# A nanobody against an HxlR-family regulator

The target was an HxlR-family transcriptional regulator from *Labilithrix luteola*, possibly a single domain of it.

Target sequence: MLIAVLEDGPLRFSEIGERIPSIGDRMLAARLKDLECRGVIARSVDAGPPVRVSYTLTDVGRGYKDVANALSKWGKMILESGGPCPKTSGAEAKGASSKAARPRRDD

Starting nanobody: QVQLVESGGGLVRTGGSLRLSCAASGSVSDIEFRKWYRQAPGLQREWIATIDRNDKLWYASSVEGRFTGSRENEETVYLYLNNLEPEDTAVYYCEVTLEYSTRRYWGQGTQVTVSS

Co-folded model of the target and the binder:
């Protein structure tokens, strides 16, 4: 979700927060710090005045989209090729659980 | 607070070039980002380029190397579309965001049609 939001090029912290209304500022700051540490996003600082901070995807971050797309395609191929297997261990519910806030359209 | 007018669209053949312009009026000095998007029929709107107040540029991978942004002045930015292909056919939109606000301002768009 956070990576998908940054596909629109550079965004400020407040712009990211507005596009993910379900995430609080503290959680957003933690996720951005983690992604920056991993090299998935870059934090850009313009000294100002006023000081301006923006976030962008790195080349590594843009690669995540390709992986997610490939996993989705592969999952669809599995579902279409043979249908569901007989039960494995544990119960499998067929009903969709839709009570949580839904992801953004581009996840 | 800001009004945007895109222009420069038209019909071109494959391999052709166009220059789009985005003219802003109103609170122009407050603009933080000026972005270009496009939307082909039946598809979602796609981000393609951004220019910030310091003339730093970002491009989507789908257009990098073919499209070039530039600033004429505080009010007007350009997007040069080179080596156009039929897949570039879309309505092209300019969008701005201002300092201290997350509100997005949009133009009405300009049509680009690339014929084979």

The site comprised helical residues (Glu7, Asp8, Ser14, Glu15, Glu18, Arg19), strand residues (Asp46, Arg52, Ser54, Thr56) and loops spanning Gly9–Arg12 and Gly48–Val51. Both chains are numbered sequentially, without an antibody numbering scheme.

All structures and effects were computed, not measured in experiments. Each design mutated the parent, the best nanobody up to that point.

## 1. L98Y

Nanobody Leu98, in CDR3, hydrogen-bonded through its backbone to target Arg12. With tyrosine, predicted affinity was essentially unchanged, and the parent was retained. The bond persisted, as main-chain bonds can, while nanobody Phe33 gained packing on target Arg12 and nanobody Tyr37 lost its hydrogen bond to target Asp8.

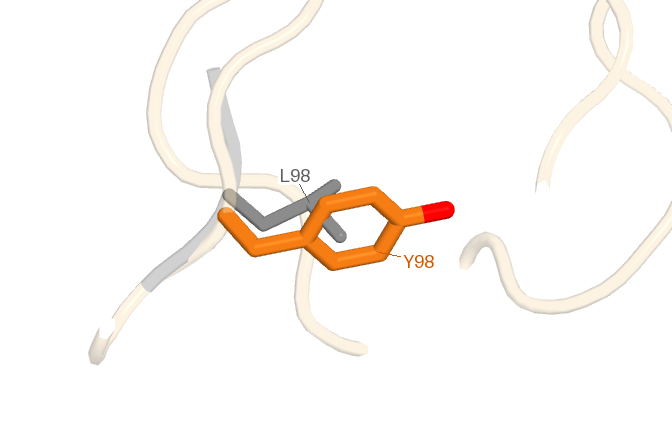
L98Y, with no target residue near enough to draw; close-ups show old side chains gray, new ones orange and target residues blue. Each close-up shows one of several predicted models, with close polar atoms joined by dashes; only those that persist from model to model count as bonds in the text.

## 2. N54D

In CDR2, Asn54 hydrogen-bonded to target Asp46. Aspartate was predicted to destabilize the complex and was discarded. No reliable pose emerged, but replacing a donor amide with a carboxylate probably set two negative charges against each other.

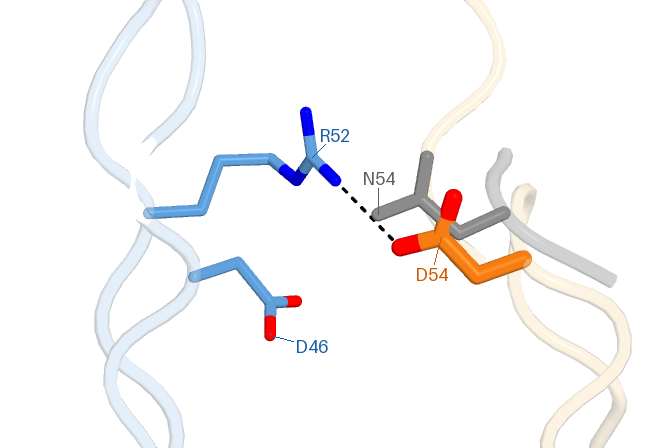
N54D with target Asp46 and Arg52.

## 3. T97G/T102D

Two CDR3 threonines changed: Thr97 hydrogen-bonded to target Glu15, and Thr102 lay against target Ser14, Glu15 and Glu18. The modelled interface deteriorated sharply, and the parent stood. The pose was uncertain; glycine removed a hydroxyl and aspartate brought negative charge toward an acidic helix, so either could have contributed.

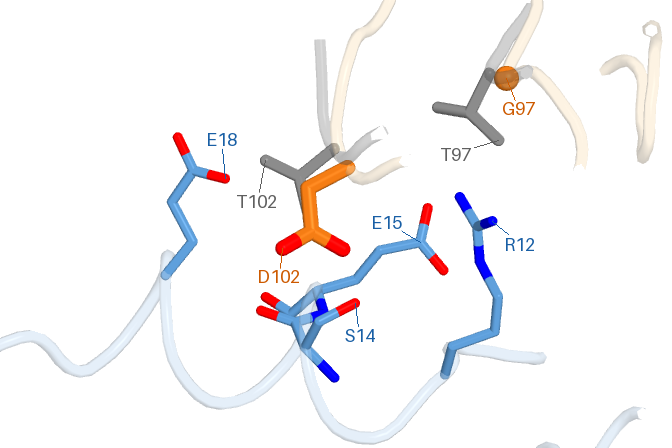
T97G/T102D overlaid on the parent's pose, with target Arg12, Ser14, Glu15 and Glu18.

## 4. F33D

Phe33, in CDR1, rested on target Pro10. Predicted affinity was lower with aspartate, which was dropped. The variant could not be placed with confidence, but a small charged group was probably a poor substitute for an aromatic face against proline.

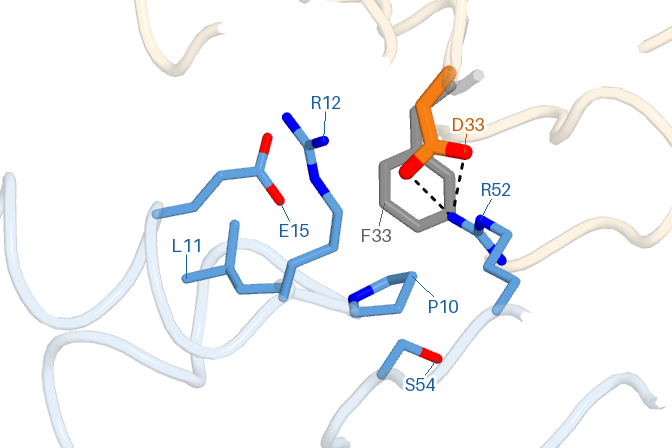
F33D with target Pro10, Leu11, Arg12 and Glu15.

## 5. W58D/T97G

Trp58 of CDR2 covered target Pro10 and Thr56, while CDR3 Thr97 bonded to target Glu15. The pair of mutations was predicted to destabilize the complex greatly and was rejected. No dependable pose resulted. Lost aromatic packing was a plausible cause, though inseparable from the glycine's effect.

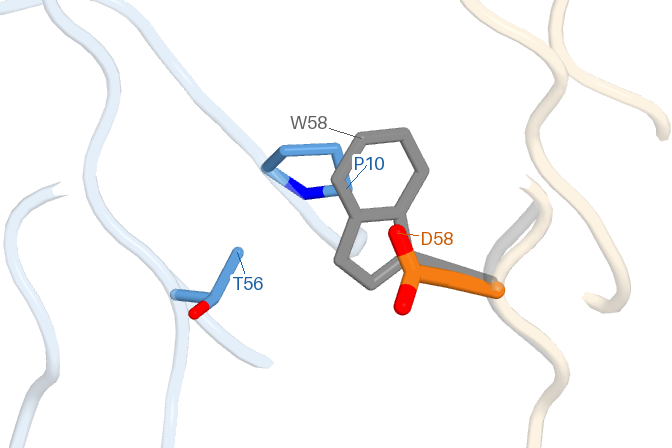
W58D overlaid on the parent's pose, with target Pro10 and Thr56.

## 6. F33W/E99Q

Nanobody Phe33 contacted target Pro10, and CDR3 Glu99 formed a salt bridge with target Arg52. The modelled interface improved, making this design the parent.

Trp33 spread over target Pro10, Leu11 and Ser54 and hydrogen-bonded to target Glu15, which lost its bond to nanobody Thr97. Gln99 gave up the salt bridge and made a backbone hydrogen bond to target Arg12. Indole's broad face and NH donor plausibly suited this partly nonpolar, partly acidic patch, but neither mutation was tested alone.

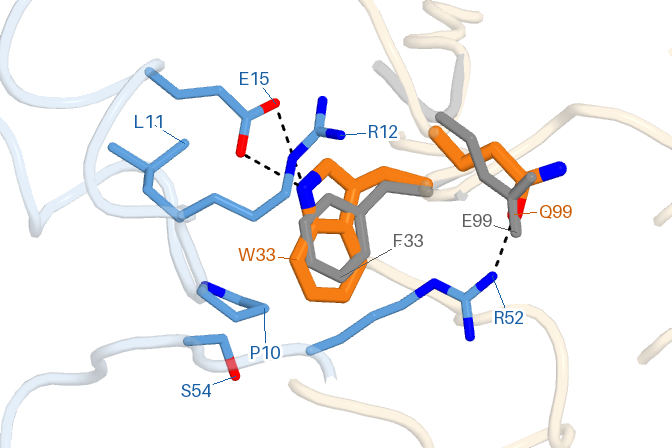
F33W/E99Q with target Pro10, Leu11, Arg12, Glu15, Arg52 and Ser54.

## 7. K35F

In the starting model, CDR1 Lys35 hydrogen-bonded to the backbone of target Asp8 and Pro10, near the like-charged target Arg19. Phenylalanine gave much lower predicted affinity and was not kept. No convincing pose was found; a rigid ring without a donor presumably fitted badly beside backbone carbonyls.

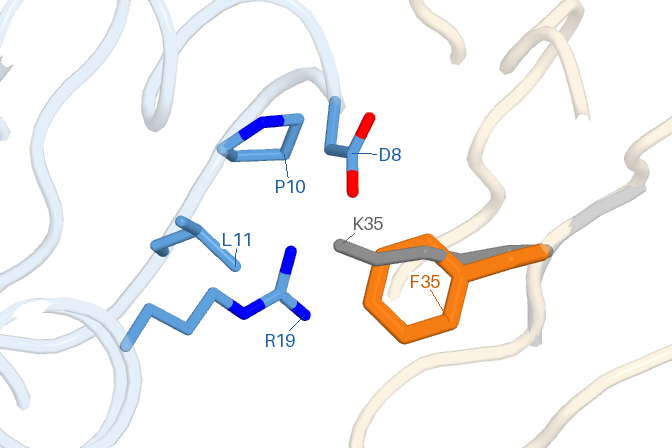
K35F overlaid on the parent's pose, with target Asp8, Pro10, Leu11 and Arg19.

## 8. T50W

Thr50, in CDR2, sat against target Pro10. On mutation to tryptophan the modelled interface deteriorated severely, leaving the parent in place. The pose was unresolved, but crowding was likely, since nanobody Trp33 and Trp58 already flanked that proline.

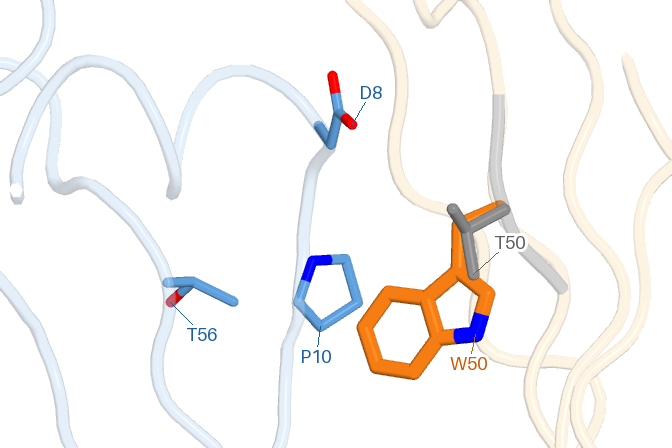
T50W overlaid on the parent's pose, with target Asp8, Pro10 and Thr56.

## 9. Y100R

In the parent, CDR3 Tyr100 only grazed target Arg12. Arginine was predicted to stabilize the complex and was carried forward. Its contact with target Arg12 was equally marginal, so the contacts did not explain the gain.

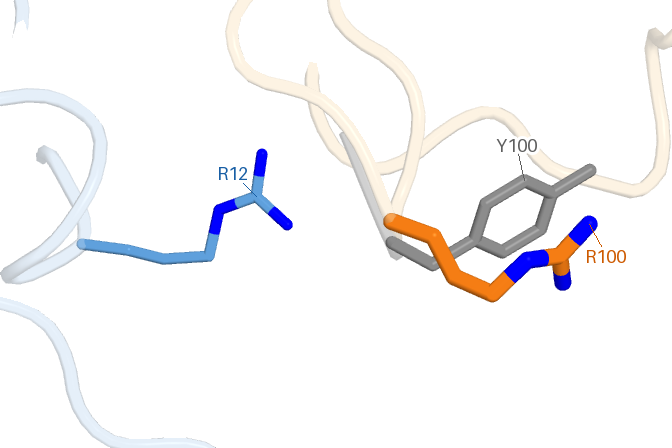
Y100R with target Arg12.

## 10. S101T

The backbone of CDR3 Ser101 hydrogen-bonded to target Arg12. Predicted affinity fell with threonine, so serine stayed. The bond survived, and nanobody Gln99 even gained packing and a hydrogen bond with target Arg52. The contacts left the loss unexplained, although β-branching may have strained the loop.

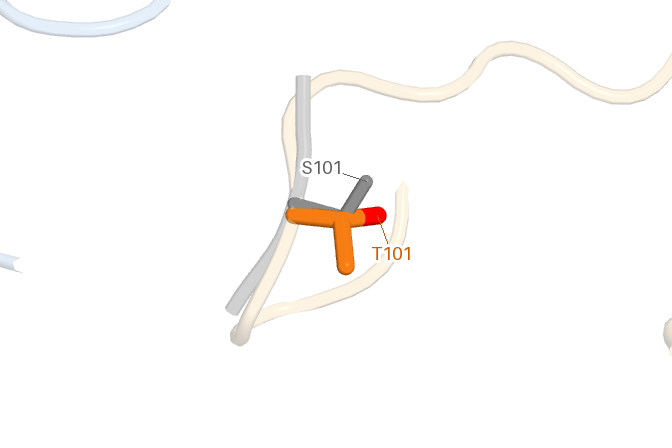
S101T, with no target residue near enough to draw.

## 11. W33L/L98F

Nanobody Trp33 engaged target Pro10, Leu11, Ser54 and Glu15, and nanobody Leu98 made its backbone bond to target Arg12. The modelled interface deteriorated greatly, and the design was set aside. It lacked a trustworthy pose. Leucine offered neither indole's area nor its donor, but this design could not apportion the loss.

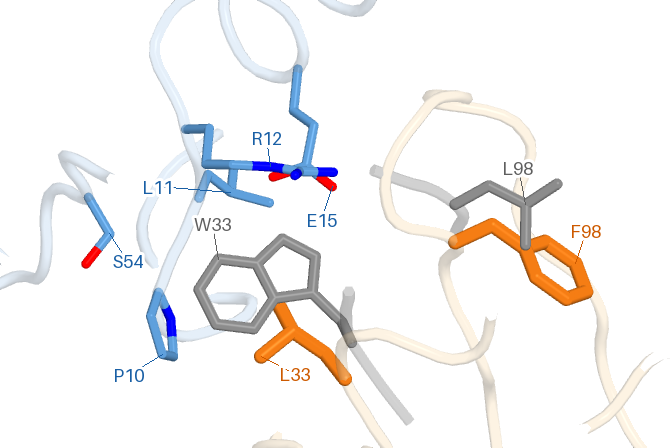
W33L/L98F with target Pro10, Leu11, Arg12, Glu15 and Ser54.

## 12. W33F/Q99E

These mutations restored two starting residues, replacing Trp33, on the target's Pro10–Glu15 patch, and Gln99, backbone-bonded to target Arg12. Together they were predicted to destabilize the complex, and the parent remained.

Phe33 touched only target Pro10 and Arg12. Glu99 kept the backbone bond and regained the salt bridge to target Arg52, and nanobody Thr97 again bonded to target Glu15. Those recovered interactions apparently did not make up for losing the Trp33/Gln99 pair.

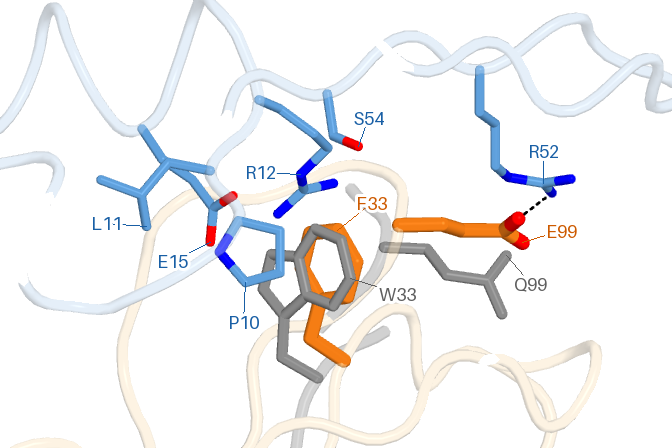
W33F/Q99E with target Pro10, Leu11, Arg12, Glu15, Arg52 and Ser54.

## 13. E32N

Glu32 of CDR1 lay against target Arg12 and Arg52, forming a salt bridge with the latter. Asparagine lowered predicted affinity and was not adopted. It contacted only target Arg12, suggesting that glutamate's charge and reach suited this basic patch.

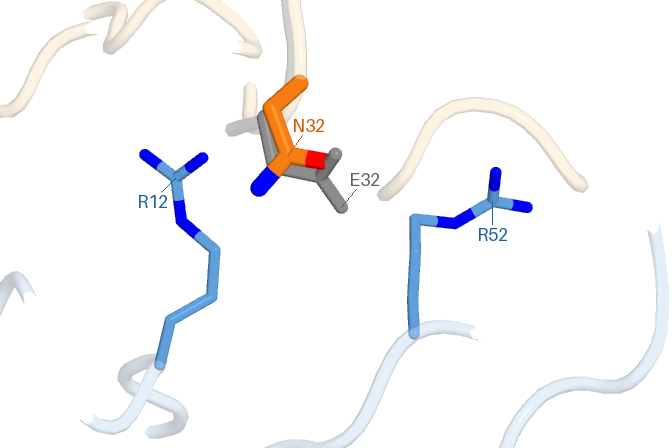
E32N with target Arg12 and Arg52.

## 14. W33H/N54Y

Nanobody Trp33 covered target Pro10, Leu11 and Ser54 and bonded to target Glu15; nanobody Asn54 bonded to target Asp46. A large deterioration of the modelled interface followed, and neither mutation was kept.

His33 merely brushed target Arg12 and Glu15. Tyr54 hydrogen-bonded to the backbone of target Pro49 and leaned on target Arg52. Nanobody Lys56 gained a salt bridge to target Asp46, while nanobody Trp47 lost its bond to the target Asp8 backbone. The new contacts apparently could not replace the old, though neither mutation was isolated.

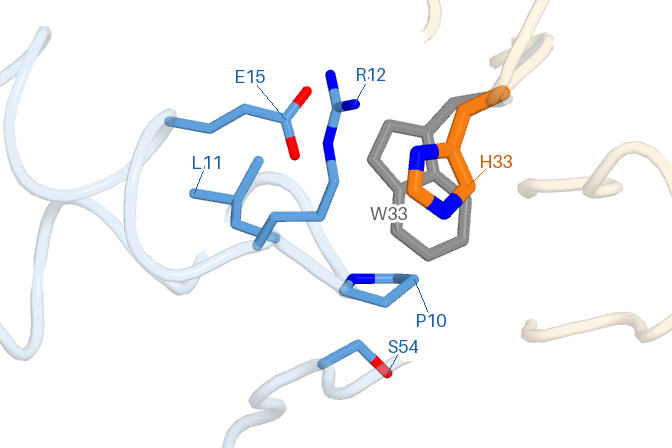
W33H with target Pro10, Leu11, Arg12, Glu15 and Ser54.

## 15. R104W

CDR3 Arg104 formed a salt bridge with target Asp8 while lying near target Arg19. Predicted affinity was far lower with tryptophan, so arginine remained. No reliable pose was obtained; lost charge pairing or added bulk probably outweighed any relief of repulsion.

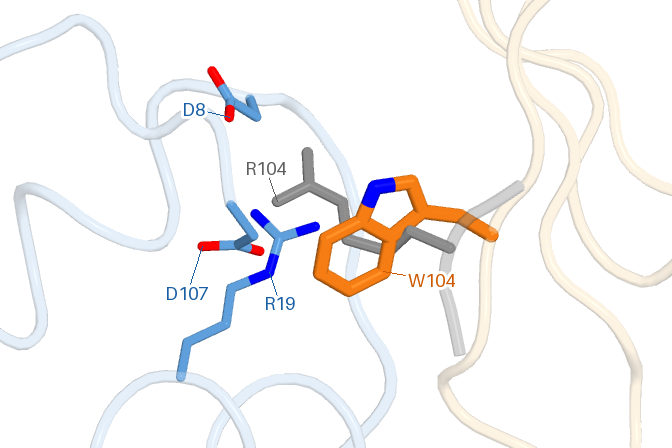
R104W with target Asp8, Arg19 and Asp107.

## 16. Q99L

Nanobody Gln99 hydrogen-bonded through its backbone to target Arg12. Leucine was predicted to destabilize the complex and was discarded. It made no persistent target contact, although nanobody Glu32 gained a salt bridge to target Arg12. A nonpolar side chain may have shifted the loop in these charged surroundings.

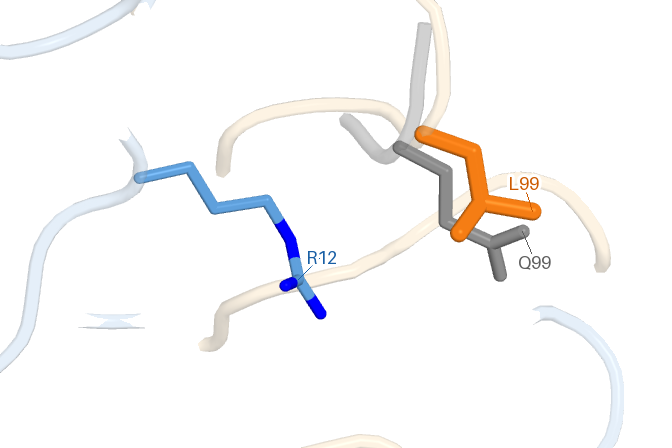
Q99L with target Arg12.

## 17. L98F

Nanobody Leu98, backbone-bonded to target Arg12, was now mutated to phenylalanine alone. The modelled interface improved, and this design became the parent. The same bond remained, so the contacts offered no explanation; the ring may have supported the loop. The result implicated W33L in the loss seen in design 11.

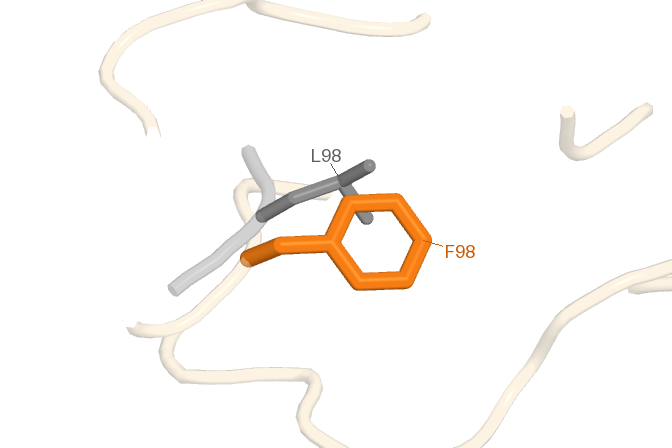
L98F, with no target residue near enough to draw.

## 18. R53H/F98Y

CDR2 Arg53 formed a salt bridge with target Asp46, packed against target Pro50 and hydrogen-bonded to its backbone. Nanobody Phe98 made the backbone bond to target Arg12. Predicted affinity was lower, and the parent was retained.

Tyr98 kept its bond, but His53 engaged only target Arg52, on which nanobody Glu32, Trp33 and Asp52 no longer packed. The lost salt bridge probably mattered, though tyrosine could also have contributed, having brought no gain in design 1.

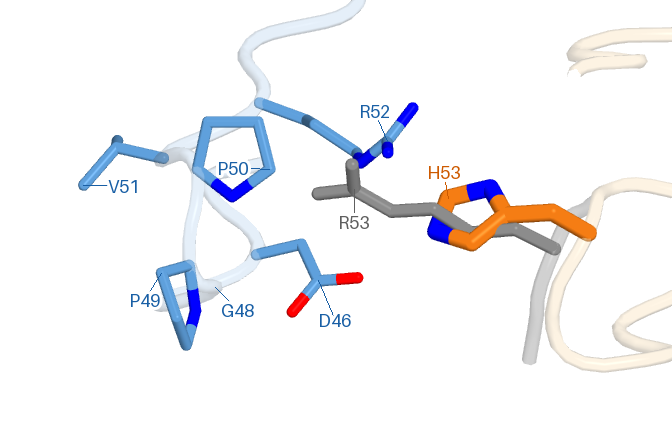
R53H with target Asp46, Pro50 and Arg52.

## The best design

Design 17, carrying F33W/L98F/E99Q/Y100R, was best overall, with a confidently modelled interface and far higher predicted affinity than the starting nanobody.

Final sequence: QVQLVESGGGLVRTGGSLRLSCAASGSVSDIEWRKWYRQAPGLQREWIATIDRNDKLWYASSVEGRFTGSRENEETVYLYLNNLEPEDTAVYYCEVTFQRSTRRYWGQGTQVTVSS

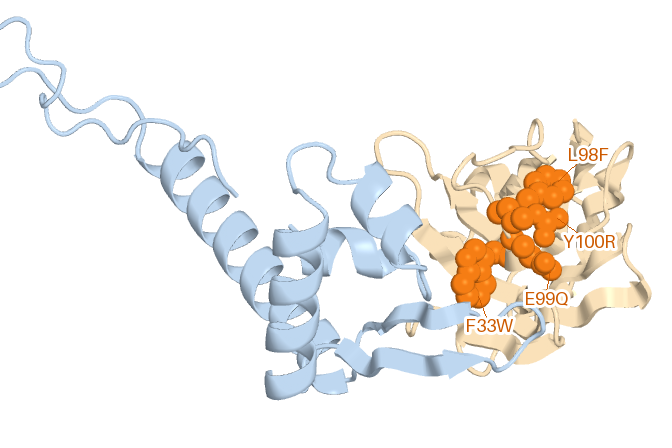
The final complex, with the target pale blue, the nanobody pale orange and mutated side chains as orange spheres.

## What the target wants

The predictions favored surrounding target Pro10 with nanobody Trp33, Trp58 and a small residue at position 50, with Trp33 also donating a hydrogen bond to target Glu15. Framework Tyr37 and Trp47 met target Asp8, though neither was mutated.

Around this core they favored complementary polar groups: nanobody Glu32 against target Arg52, nanobody Arg53 and Asn54 against target Asp46, and nanobody Arg104 against target Asp8. CDR3 held target Arg12 through the backbone of Phe98, Gln99 and Ser101. Nanobody Phe98 and Arg100 were preferred for reasons the contacts did not reveal.

The predictions disfavored aromatic replacements at nanobody positions 35, 50 and 104, aspartate at 33 or 54, leucine at 99 and threonine at 101. On the weaker evidence of paired mutations, they also argued against shrinking nanobody Trp33, removing the Thr97 side chain, or placing aspartate at 58 or 102.